The target is cytochrome c from Alteromonas.

Target sequence: MEIASSPAQPVEVTLAKSLTVNPRDVLTRYGCQGCHQVQGAGGTLGPSLDNVISEKGRAFFLRKVKEPQFNNSSSTMPQMPITDDELEALAEFLSSI

Starting nanobody, numbered sequentially along the chain: QVQLVESGGGLVQAGGSLRLSCAASGRSIIFYDTGWFRQAPGKEREIVGAIIVNSRKIYYADSVRGRVTISRDYAQNTVYLQMNSLKPEDTAVYYCAAAEVLDIDSIFSLDTADYWGQGTQVTVSS

This is the structural model for those sequences.
């Protein structure tokens, strides 16, 4: 049996933990704005993060941060010790701006 | 490559509750659409519900809507299925499944899920 799109009522995905992680603290902790602009602030070595979720999808963003070379083996974006909860909080923030 | 192991099944009386767990290893579940399927004896495997990464939405089959909740715990790398108000017709083997999300157009279904657990039996007595 295959379900491409269920008629089920959509429900917002809830993280197993409450959102105790401040996404702006995550941006600072990992230095994301050293190379990326967020809402007009930051460096320009990498692309702006304002539309990455809408243009590339949430899954692409999540994977790019955890596995920077997955889509480009020559990528110079560093692999950071970001936790999955921190990354989810960051993705939610970037989806809202 | 992710490995999935279900637990939490058992015998429960009608009207009761169970929480099923799907422990993942090898890779973080953050990269996967994940969901639960079930198969009753003599019936085809059917979806119970799923969490979709790109849309950040949860879908439930009509037969369980309002009675089940799917959730994730990233620290435990585990997907849960909370089942309430159980009925004898919920008796089945429940399977956790995952599909790696590779692009914005990825679809989660019985045919696209590449990773499956062994299943856990849920038996609801009247």
């Amino acid at each position: 049996m295959e379900i491409a799109s269920s008629p089920a009522q959509p429900v917002e995905v809830t993280l197993a933990k409450s959102l105790t992680v401040n996404p702006r603290d995550v941006l600072t902790r990992y230095g994301c704005q050293g190379c990326h602009q967020v809402q007009g602030a930051g460096g320009t070595l990498g692309p702006s993060l304002d539309n990455v979720i809408s243009e590339k999808g949430r899954a692409f963003f999540l994977r790019k941060v955890k596995e920077p070379q997955f889509n480009n083996s020559s990528s110079t974006m560093p692999q950071m010790p970001i936790t999955d909860d921190e990354l989810e909080a960051l993705a939610e923030f970037l989806s809202s701006i | 490559q992710v490995q999935l192991v279900e637990s939490g099944g058992g015998l429960v009386q009608a009207g009761g509750s169970l929480r099923l767990s799907c422990a993942a290893s090898g890779r973080s579940i953050i990269f996967y659409d994940t969901g639960w399927f079930r198969q009753a004896p003599g019936k085809e495997r059917e979806i119970v519900g799923a969490i979709i990464v790109n849309s950040r939405k949860i879908y439930y089959a009509d037969s369980v809507r309002g009675r089940v909740t799917i959730s994730r715990d990233y620290a435990q790398n585990t997907v849960y299925l909370q089942m309430n108000s159980l009925k004898p017709e919920d008796t089945a083997v429940y399977y956790c499944a995952a599909a790696e999300v590779l692009d914005i157009d990825s679809i989660f279904s019985l045919d696209t899920a590449d990773y499956w657990g062994q299943g856990t039996q849920v038996t609801v007595s009247s």

All structures and effects on binding described here come from computation, not from experiment.

## Design 1: F31M+V53P+V101D

The binder's Phe31 (CDR1) packs against target Arg63 and Lys66, its Val53 (CDR2) against Arg58 and Ala59, and its Val101 (CDR3) against Ala59. What happens if all three change?

Prediction: The calculation disfavors the design and cannot place it reliably. Proline may distort CDR2, or aspartate may suit a nonpolar contact poorly.

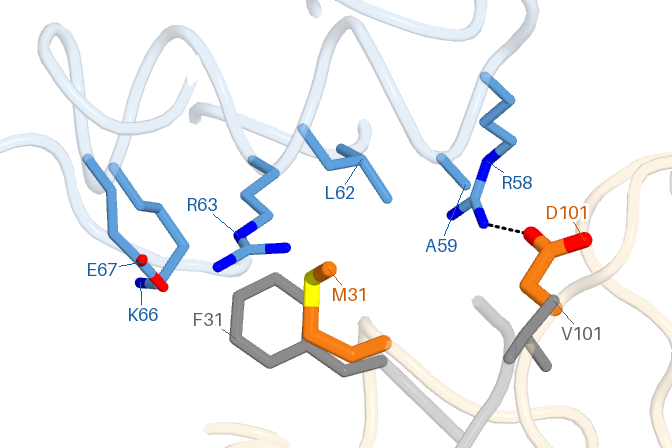
F31M and V101D near target Ala59, Arg63 and Lys66, with old side chains gray, new ones orange and target residues blue. In every panel, a dashed line is a polar contact in that particular model; a bond that most other predictions lack is treated as absent in the text.

## Design 2: V53L+L102N+I104R

The binder's Val53 rests on target Arg58 and Ala59. In CDR3, Ile104 touches target Gly57, while Leu102 has no stable partner. Does a larger residue at 53 with a more polar CDR3 help?

Prediction: Expected affinity is about unchanged, so the starting sequence remains the parent. Arg104 keeps the Gly57 contact and hydrogen-bonds to the target backbone at Ile53 and Ser54. However, Leu53 only grazes target Arg58, and the binder's Asn54 and Glu100 each lose a polar contact. Gains and losses may cancel.

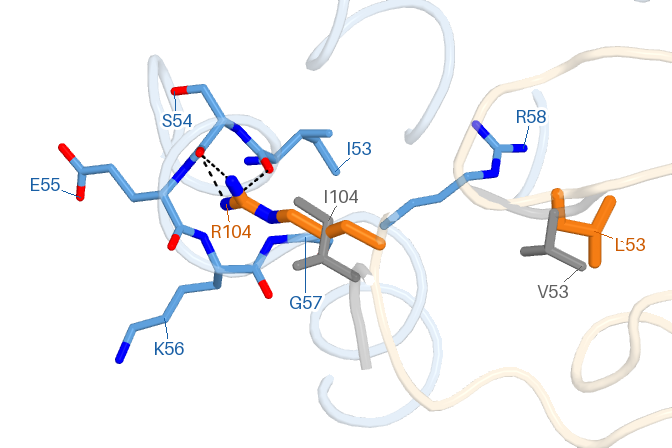
I104R and V53L near target Ile53, Ser54, Gly57 and Arg58, with the parent overlaid on the new pose.

## Design 3: I30V+I104L+I107N

The binder's Ile30 (CDR1) nestles against target Leu62, Asp84 and Leu87. Its Ile104 touches Gly57, and its Ile107 makes no lasting contact. Can these isoleucines be replaced?

Prediction: This is expected to be a weaker binder, with an uncertain pose. Valine may underfill the patch at the target's leucines, though the other substitutions could contribute.

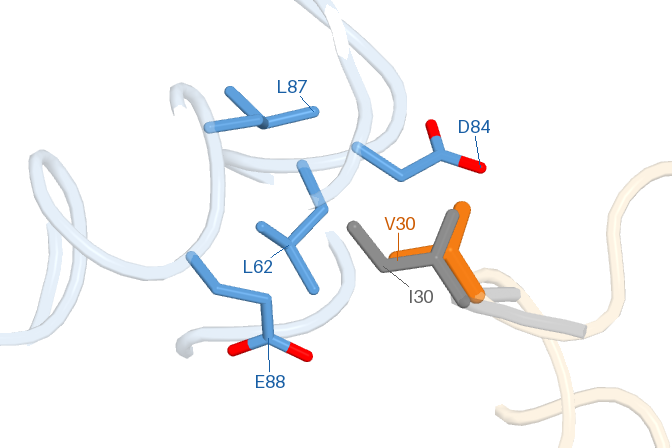
I30V beside target Leu62, Asp84, Leu87 and Glu88.

## Design 4: S28R+Y59R+L102T

The binder's Ser28 (CDR1) hydrogen-bonds to target Asp84, its Tyr59 (CDR2) lies against target Ala8, and its Leu102 has no regular partner. What do two arginines and a threonine bring?

Prediction: The modelled interaction gets much stronger, and this becomes the parent sequence. Arg28 forms a salt bridge with target Asp84, while Arg59 and Thr102 make no steady contact. The binder also gains Phe31 packing on Leu62 and hydrogen bonds from Val53 and Arg56, but loses the Glu100 salt bridge. The new charge pair is a plausible cause, though no design isolates it.

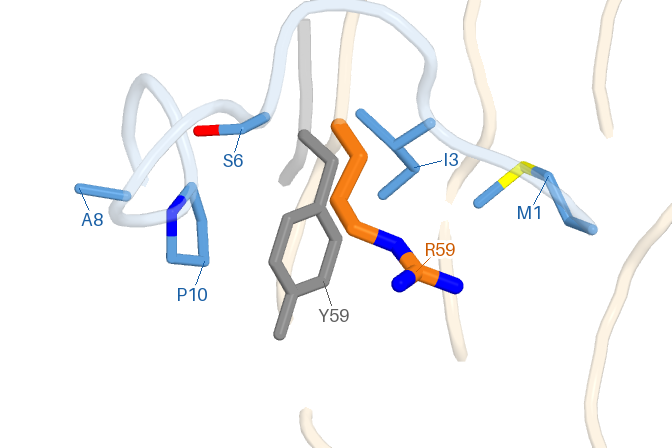
Y59R near target Ser6, Ala8 and Pro10.

## Design 5: R27K+V53Y+R56T

The binder's Arg27 (CDR1) pairs with target Glu67, and its Val53 contacts Arg58 and Ala59. Its Arg56 (CDR2) bonds to the target's Leu15 backbone and pairs with Glu88 and Glu92. Both arginines also lie near positive target residues. Does replacing all three pay?

Prediction: The design is strongly disfavored, and no reliable pose emerges. Threonine cannot form Arg56's salt bridges, and tyrosine may crowd position 53.

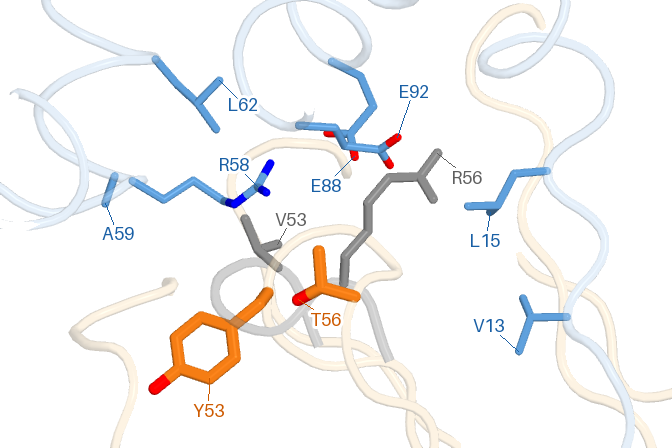
R56T and V53Y near target Leu15, Arg58, Ala59, Glu88 and Glu92.

## Design 6: V53I

The binder's Val53 packs on target Arg58 and Ala59, with a backbone hydrogen bond to Arg58. Does one more carbon matter?

Prediction: Modelled binding hardly moves, and the parent stays. Ile53 keeps the packing without the hydrogen bond, and Phe31 loses contact with target Leu62. The extra bulk seems merely tolerated.

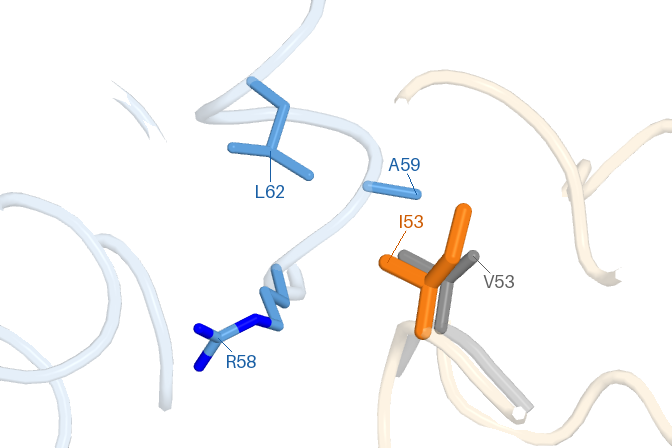
V53I beside target Arg58, Ala59 and Leu62.

## Design 7: S109Y

The binder's Ser109, in CDR3, has no consistent target contact. Can a larger side chain find one?

Prediction: The calculation shows no real preference, so serine stays. Tyr109 finds no steady partner either, which probably explains the result.

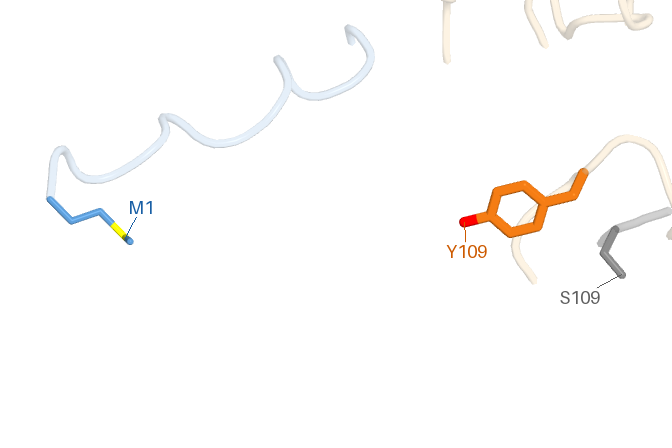
S109Y with target Met1.

## Design 8: F31L

The binder's Phe31 lies against target Leu62, Arg63, Lys66 and Glu67, at the end of a helix. How does leucine compare?

Prediction: The substitution is expected to enhance affinity and joins the parent sequence. Leu31 packs on target Leu62 and Arg63. Having fewer partners does not explain the gain, but a compact aliphatic side chain may fit better than a rigid ring.

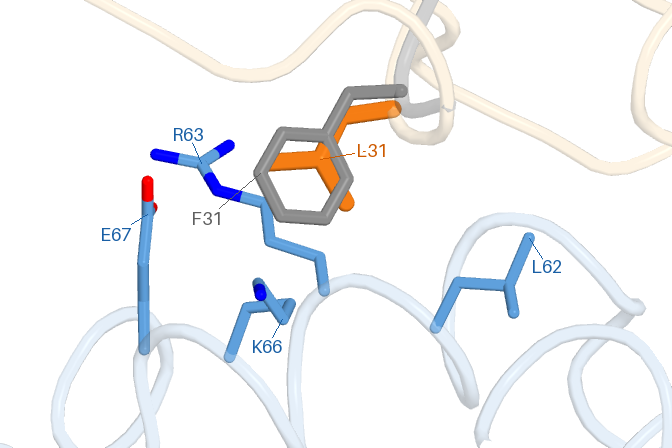
F31L beside target Leu62, Arg63, Lys66 and Glu67.

## Design 9: V101A

The binder's Val101 sits against target Ala59. What follows from trimming it?

Prediction: The calculation favors alanine, which is carried forward. Ala101 only brushes Ala59, and the binder's Val53, Asn54 and Ile104 each lose a contact. In exchange, its Glu100 regains a salt bridge with target Arg63, and its Asp103 packs on Gly57 and bonds to the Arg58 backbone. The smaller residue probably lets CDR3 settle differently against the helix.

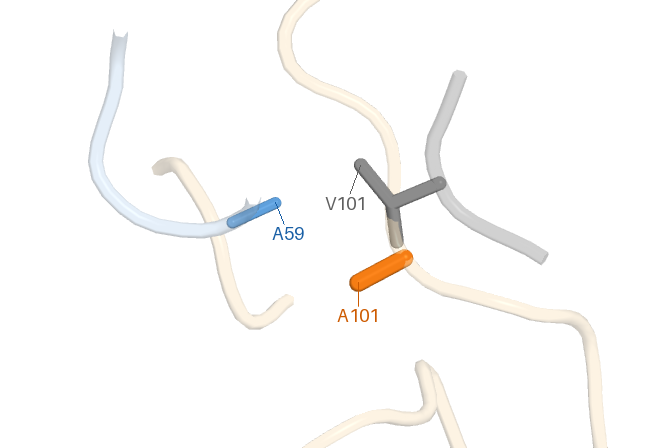
V101A beside target Ala59.

## Design 10: R27N+L31E+R56I

The binder's Arg27 pairs with target Glu67, and its Leu31 now packs on Leu62, Arg63 and Lys66. Its Arg56 bonds to the target backbone at Leu15 and Ala16 and pairs with Glu92. Would less positive charge suit a surface carrying Arg58, Arg63 and Lys66?

Prediction: A far weaker binder is expected, with no dependable pose. Removing two salt bridges while putting charge against Leu62 may outweigh any relief from repulsion.

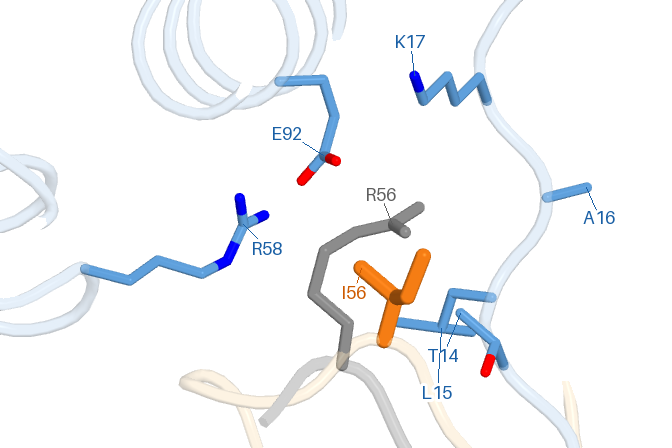
R56I, overlaid on the parent's pose, near target Leu15, Ala16, Arg58 and Glu92.

## Design 11: R27E+L31R+D103Y

The binder's Arg27 and Leu31 contact target Glu67 and the Leu62 patch, respectively. Its Asp103 hydrogen-bonds to the target backbone at Arg58, Ala59 and Phe60. How do new charges and an aromatic ring fare?

Prediction: The modelled interaction gets much weaker, and the binder's placement is uncertain. Glu27 and Arg31 could each face like charges. Asp103 appears to cap the start of a target helix, a role that tyrosine would fill poorly.

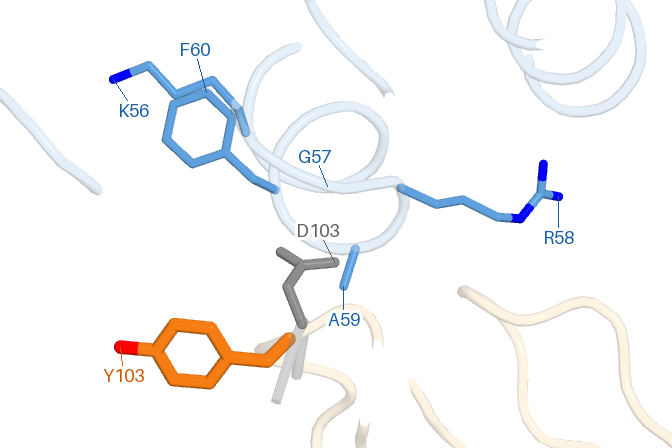
D103Y, overlaid on the parent's pose, near target Gly57, Arg58, Ala59 and Phe60.

## Design 12: I58M

The binder's Ile58 (CDR2) pairs backbone to backbone with Val13 in a target strand and packs on Leu15. Is flexible methionine a better match?

Prediction: Methionine is expected to reduce affinity, although it keeps both contacts and adds packing on Val13. The binder's Lys57 trades a hydrogen bond with target Thr14 for a salt bridge with Glu12, and its Asp103 loses one backbone bond. Isoleucine's branched shape may support the strand pairing better.

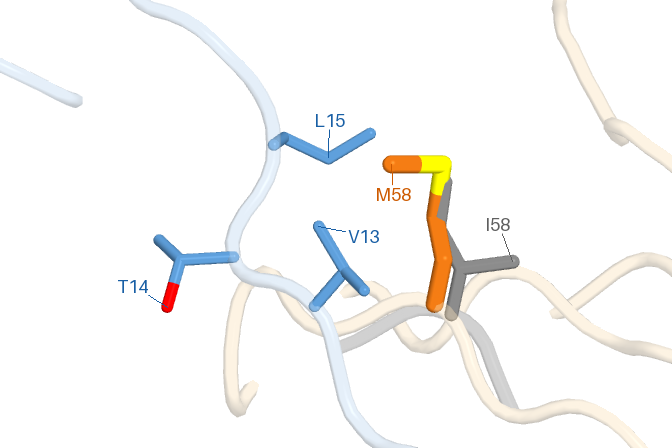
I58M beside target Val13, Thr14 and Leu15.

## Design 13: R27K+I30P+R59S

The binder's Arg27 pairs with target Glu67, and its Ile30 packs on Leu62, Asp84, Leu87 and Glu88. In the current parent, its Arg59 forms a salt bridge with target Glu12. Can the interface absorb all three substitutions?

Prediction: The calculation heavily disfavors them and yields no trustworthy pose. Proline may reshape CDR1, and serine cannot keep the salt bridge, but their effects cannot be separated.

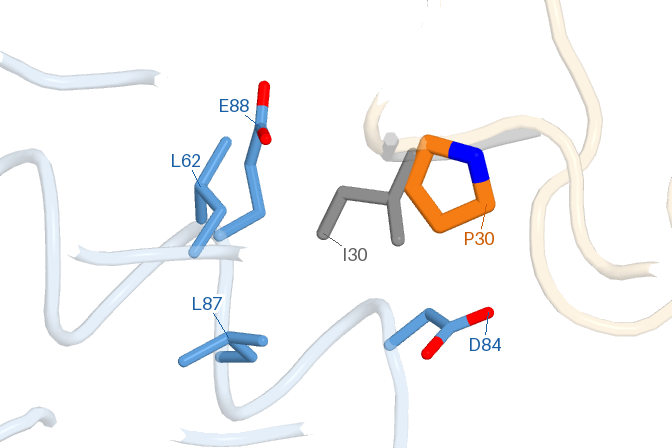
I30P, overlaid on the parent's pose, near target Leu62, Asp84, Leu87 and Glu88.

## Design 14: L31G

The binder's Leu31 covers target Leu62, Arg63 and Lys66. What if its side chain is removed?

Prediction: Expected affinity drops sharply. Gly31 makes only glancing contact with target Ala59 and Leu62. The binder's Val53 and Asn54 regain contacts with Ala59, but its Ile30, Tyr74 and Asp103 each lose one. Position 31 apparently needs enough nonpolar bulk to fill its site.

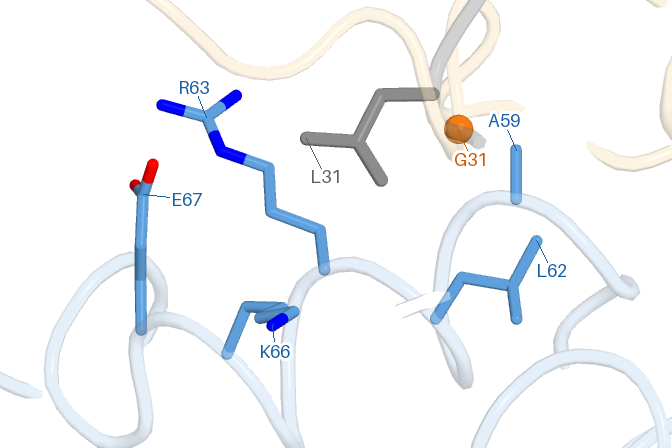
L31G near target Ala59, Leu62, Arg63 and Lys66.

## Design 15: I30K

The binder's Ile30 touches two target leucines, Leu62 and Leu87, and two acids, Asp84 and Glu88. Does lysine suit this mixed site?

Prediction: This is expected to be a much weaker binder, and it cannot be positioned with confidence. Packing against the leucines probably matters more than offering the acids a charge.

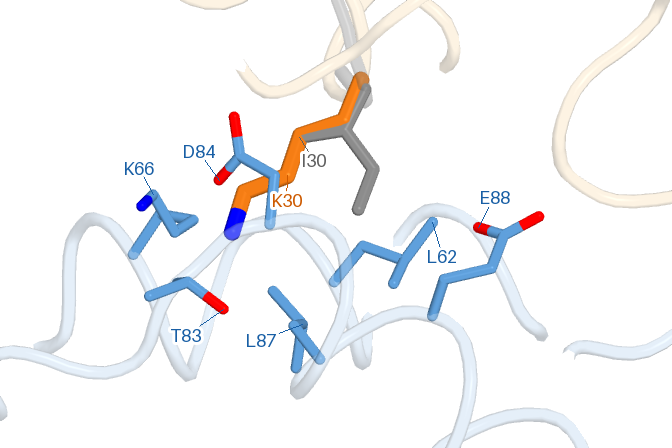
I30K, overlaid on the parent's pose, near target Leu62, Asp84, Leu87 and Glu88.

## Design 16: E100F

The binder's Glu100 (CDR3) forms a salt bridge with target Arg63. Can an aromatic ring serve as the arginine's partner?

Prediction: The modelled interaction weakens greatly. Phe100 does pack on Arg63, but the pose shifts, and the binder's Val53 and Asp103 lose contacts with target Arg58. Earlier designs manage without this salt bridge, so the ring's bulk may share responsibility.

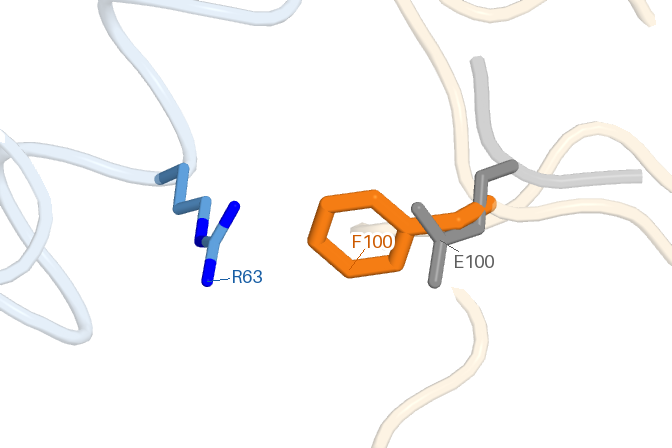
E100F beside target Arg63.

## Design 17: I58V

The binder's Ile58 pairs with the backbone of target Val13 and rests on Leu15. Is valine, also branched but shorter, enough?

Prediction: Valine is disfavored. Both contacts persist, so they do not explain the loss. The shorter side chain may simply cover less of Leu15.

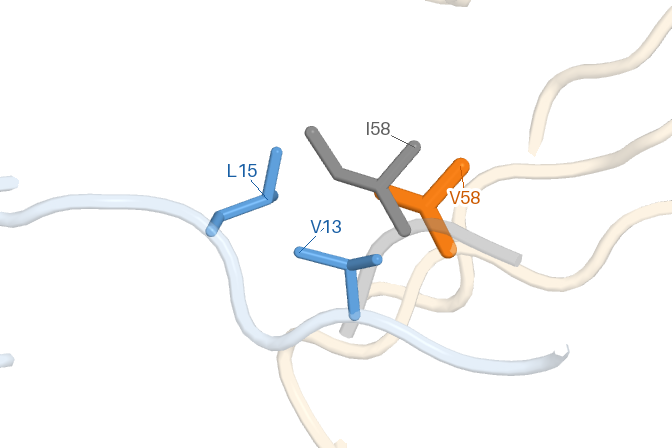
I58V beside target Val13 and Leu15.

## What the predictions favor

The best sequence is design 9, carrying S28R+F31L+Y59R+V101A+L102T. It has a confidently modelled interface and is expected to bind far more strongly than the starting nanobody.

Final sequence: QVQLVESGGGLVQAGGSLRLSCAASGRRIILYDTGWFRQAPGKEREIVGAIIVNSRKIRYADSVRGRVTISRDYAQNTVYLQMNSLKPEDTAVYYCAAAEATDIDSIFSLDTADYWGQGTQVTVSS

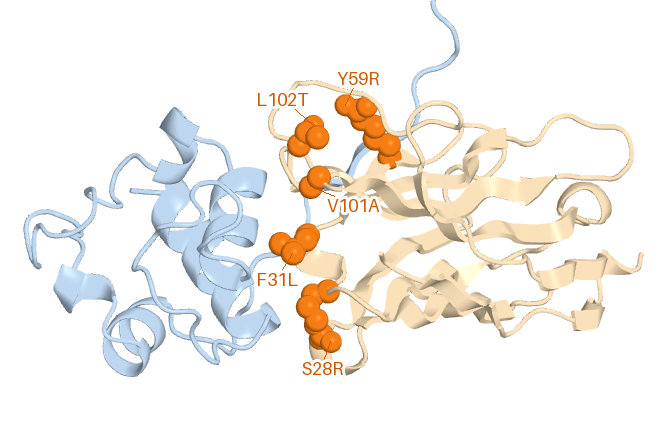
The final complex, with the target pale blue, the binder pale orange and the substituted side chains as orange spheres.

The predictions favor aliphatic side chains of the right size. The binder's Ile30 and Leu31 cover the target's Leu62 patch, its Ile58 rests on Leu15 beside the paired backbones, and a small Ala101 appears to make room for CDR3. Valine and isoleucine serve about equally at 53.

Around these, the favored design pairs binder Arg27, Arg28, Arg56 and Arg59 with target Glu67, Asp84, Glu92 and Glu12, respectively. Its Glu100 meets target Arg63, and its Asp103 bonds to the start of a helix. Of these charged positions, only 100 is tested alone.

The calculation argues against lysine at 30, glycine at 31, methionine or valine at 58, and phenylalanine at 100. With less certainty about the cause, it also disfavors combinations that put proline in the contact loops or remove those charge pairs.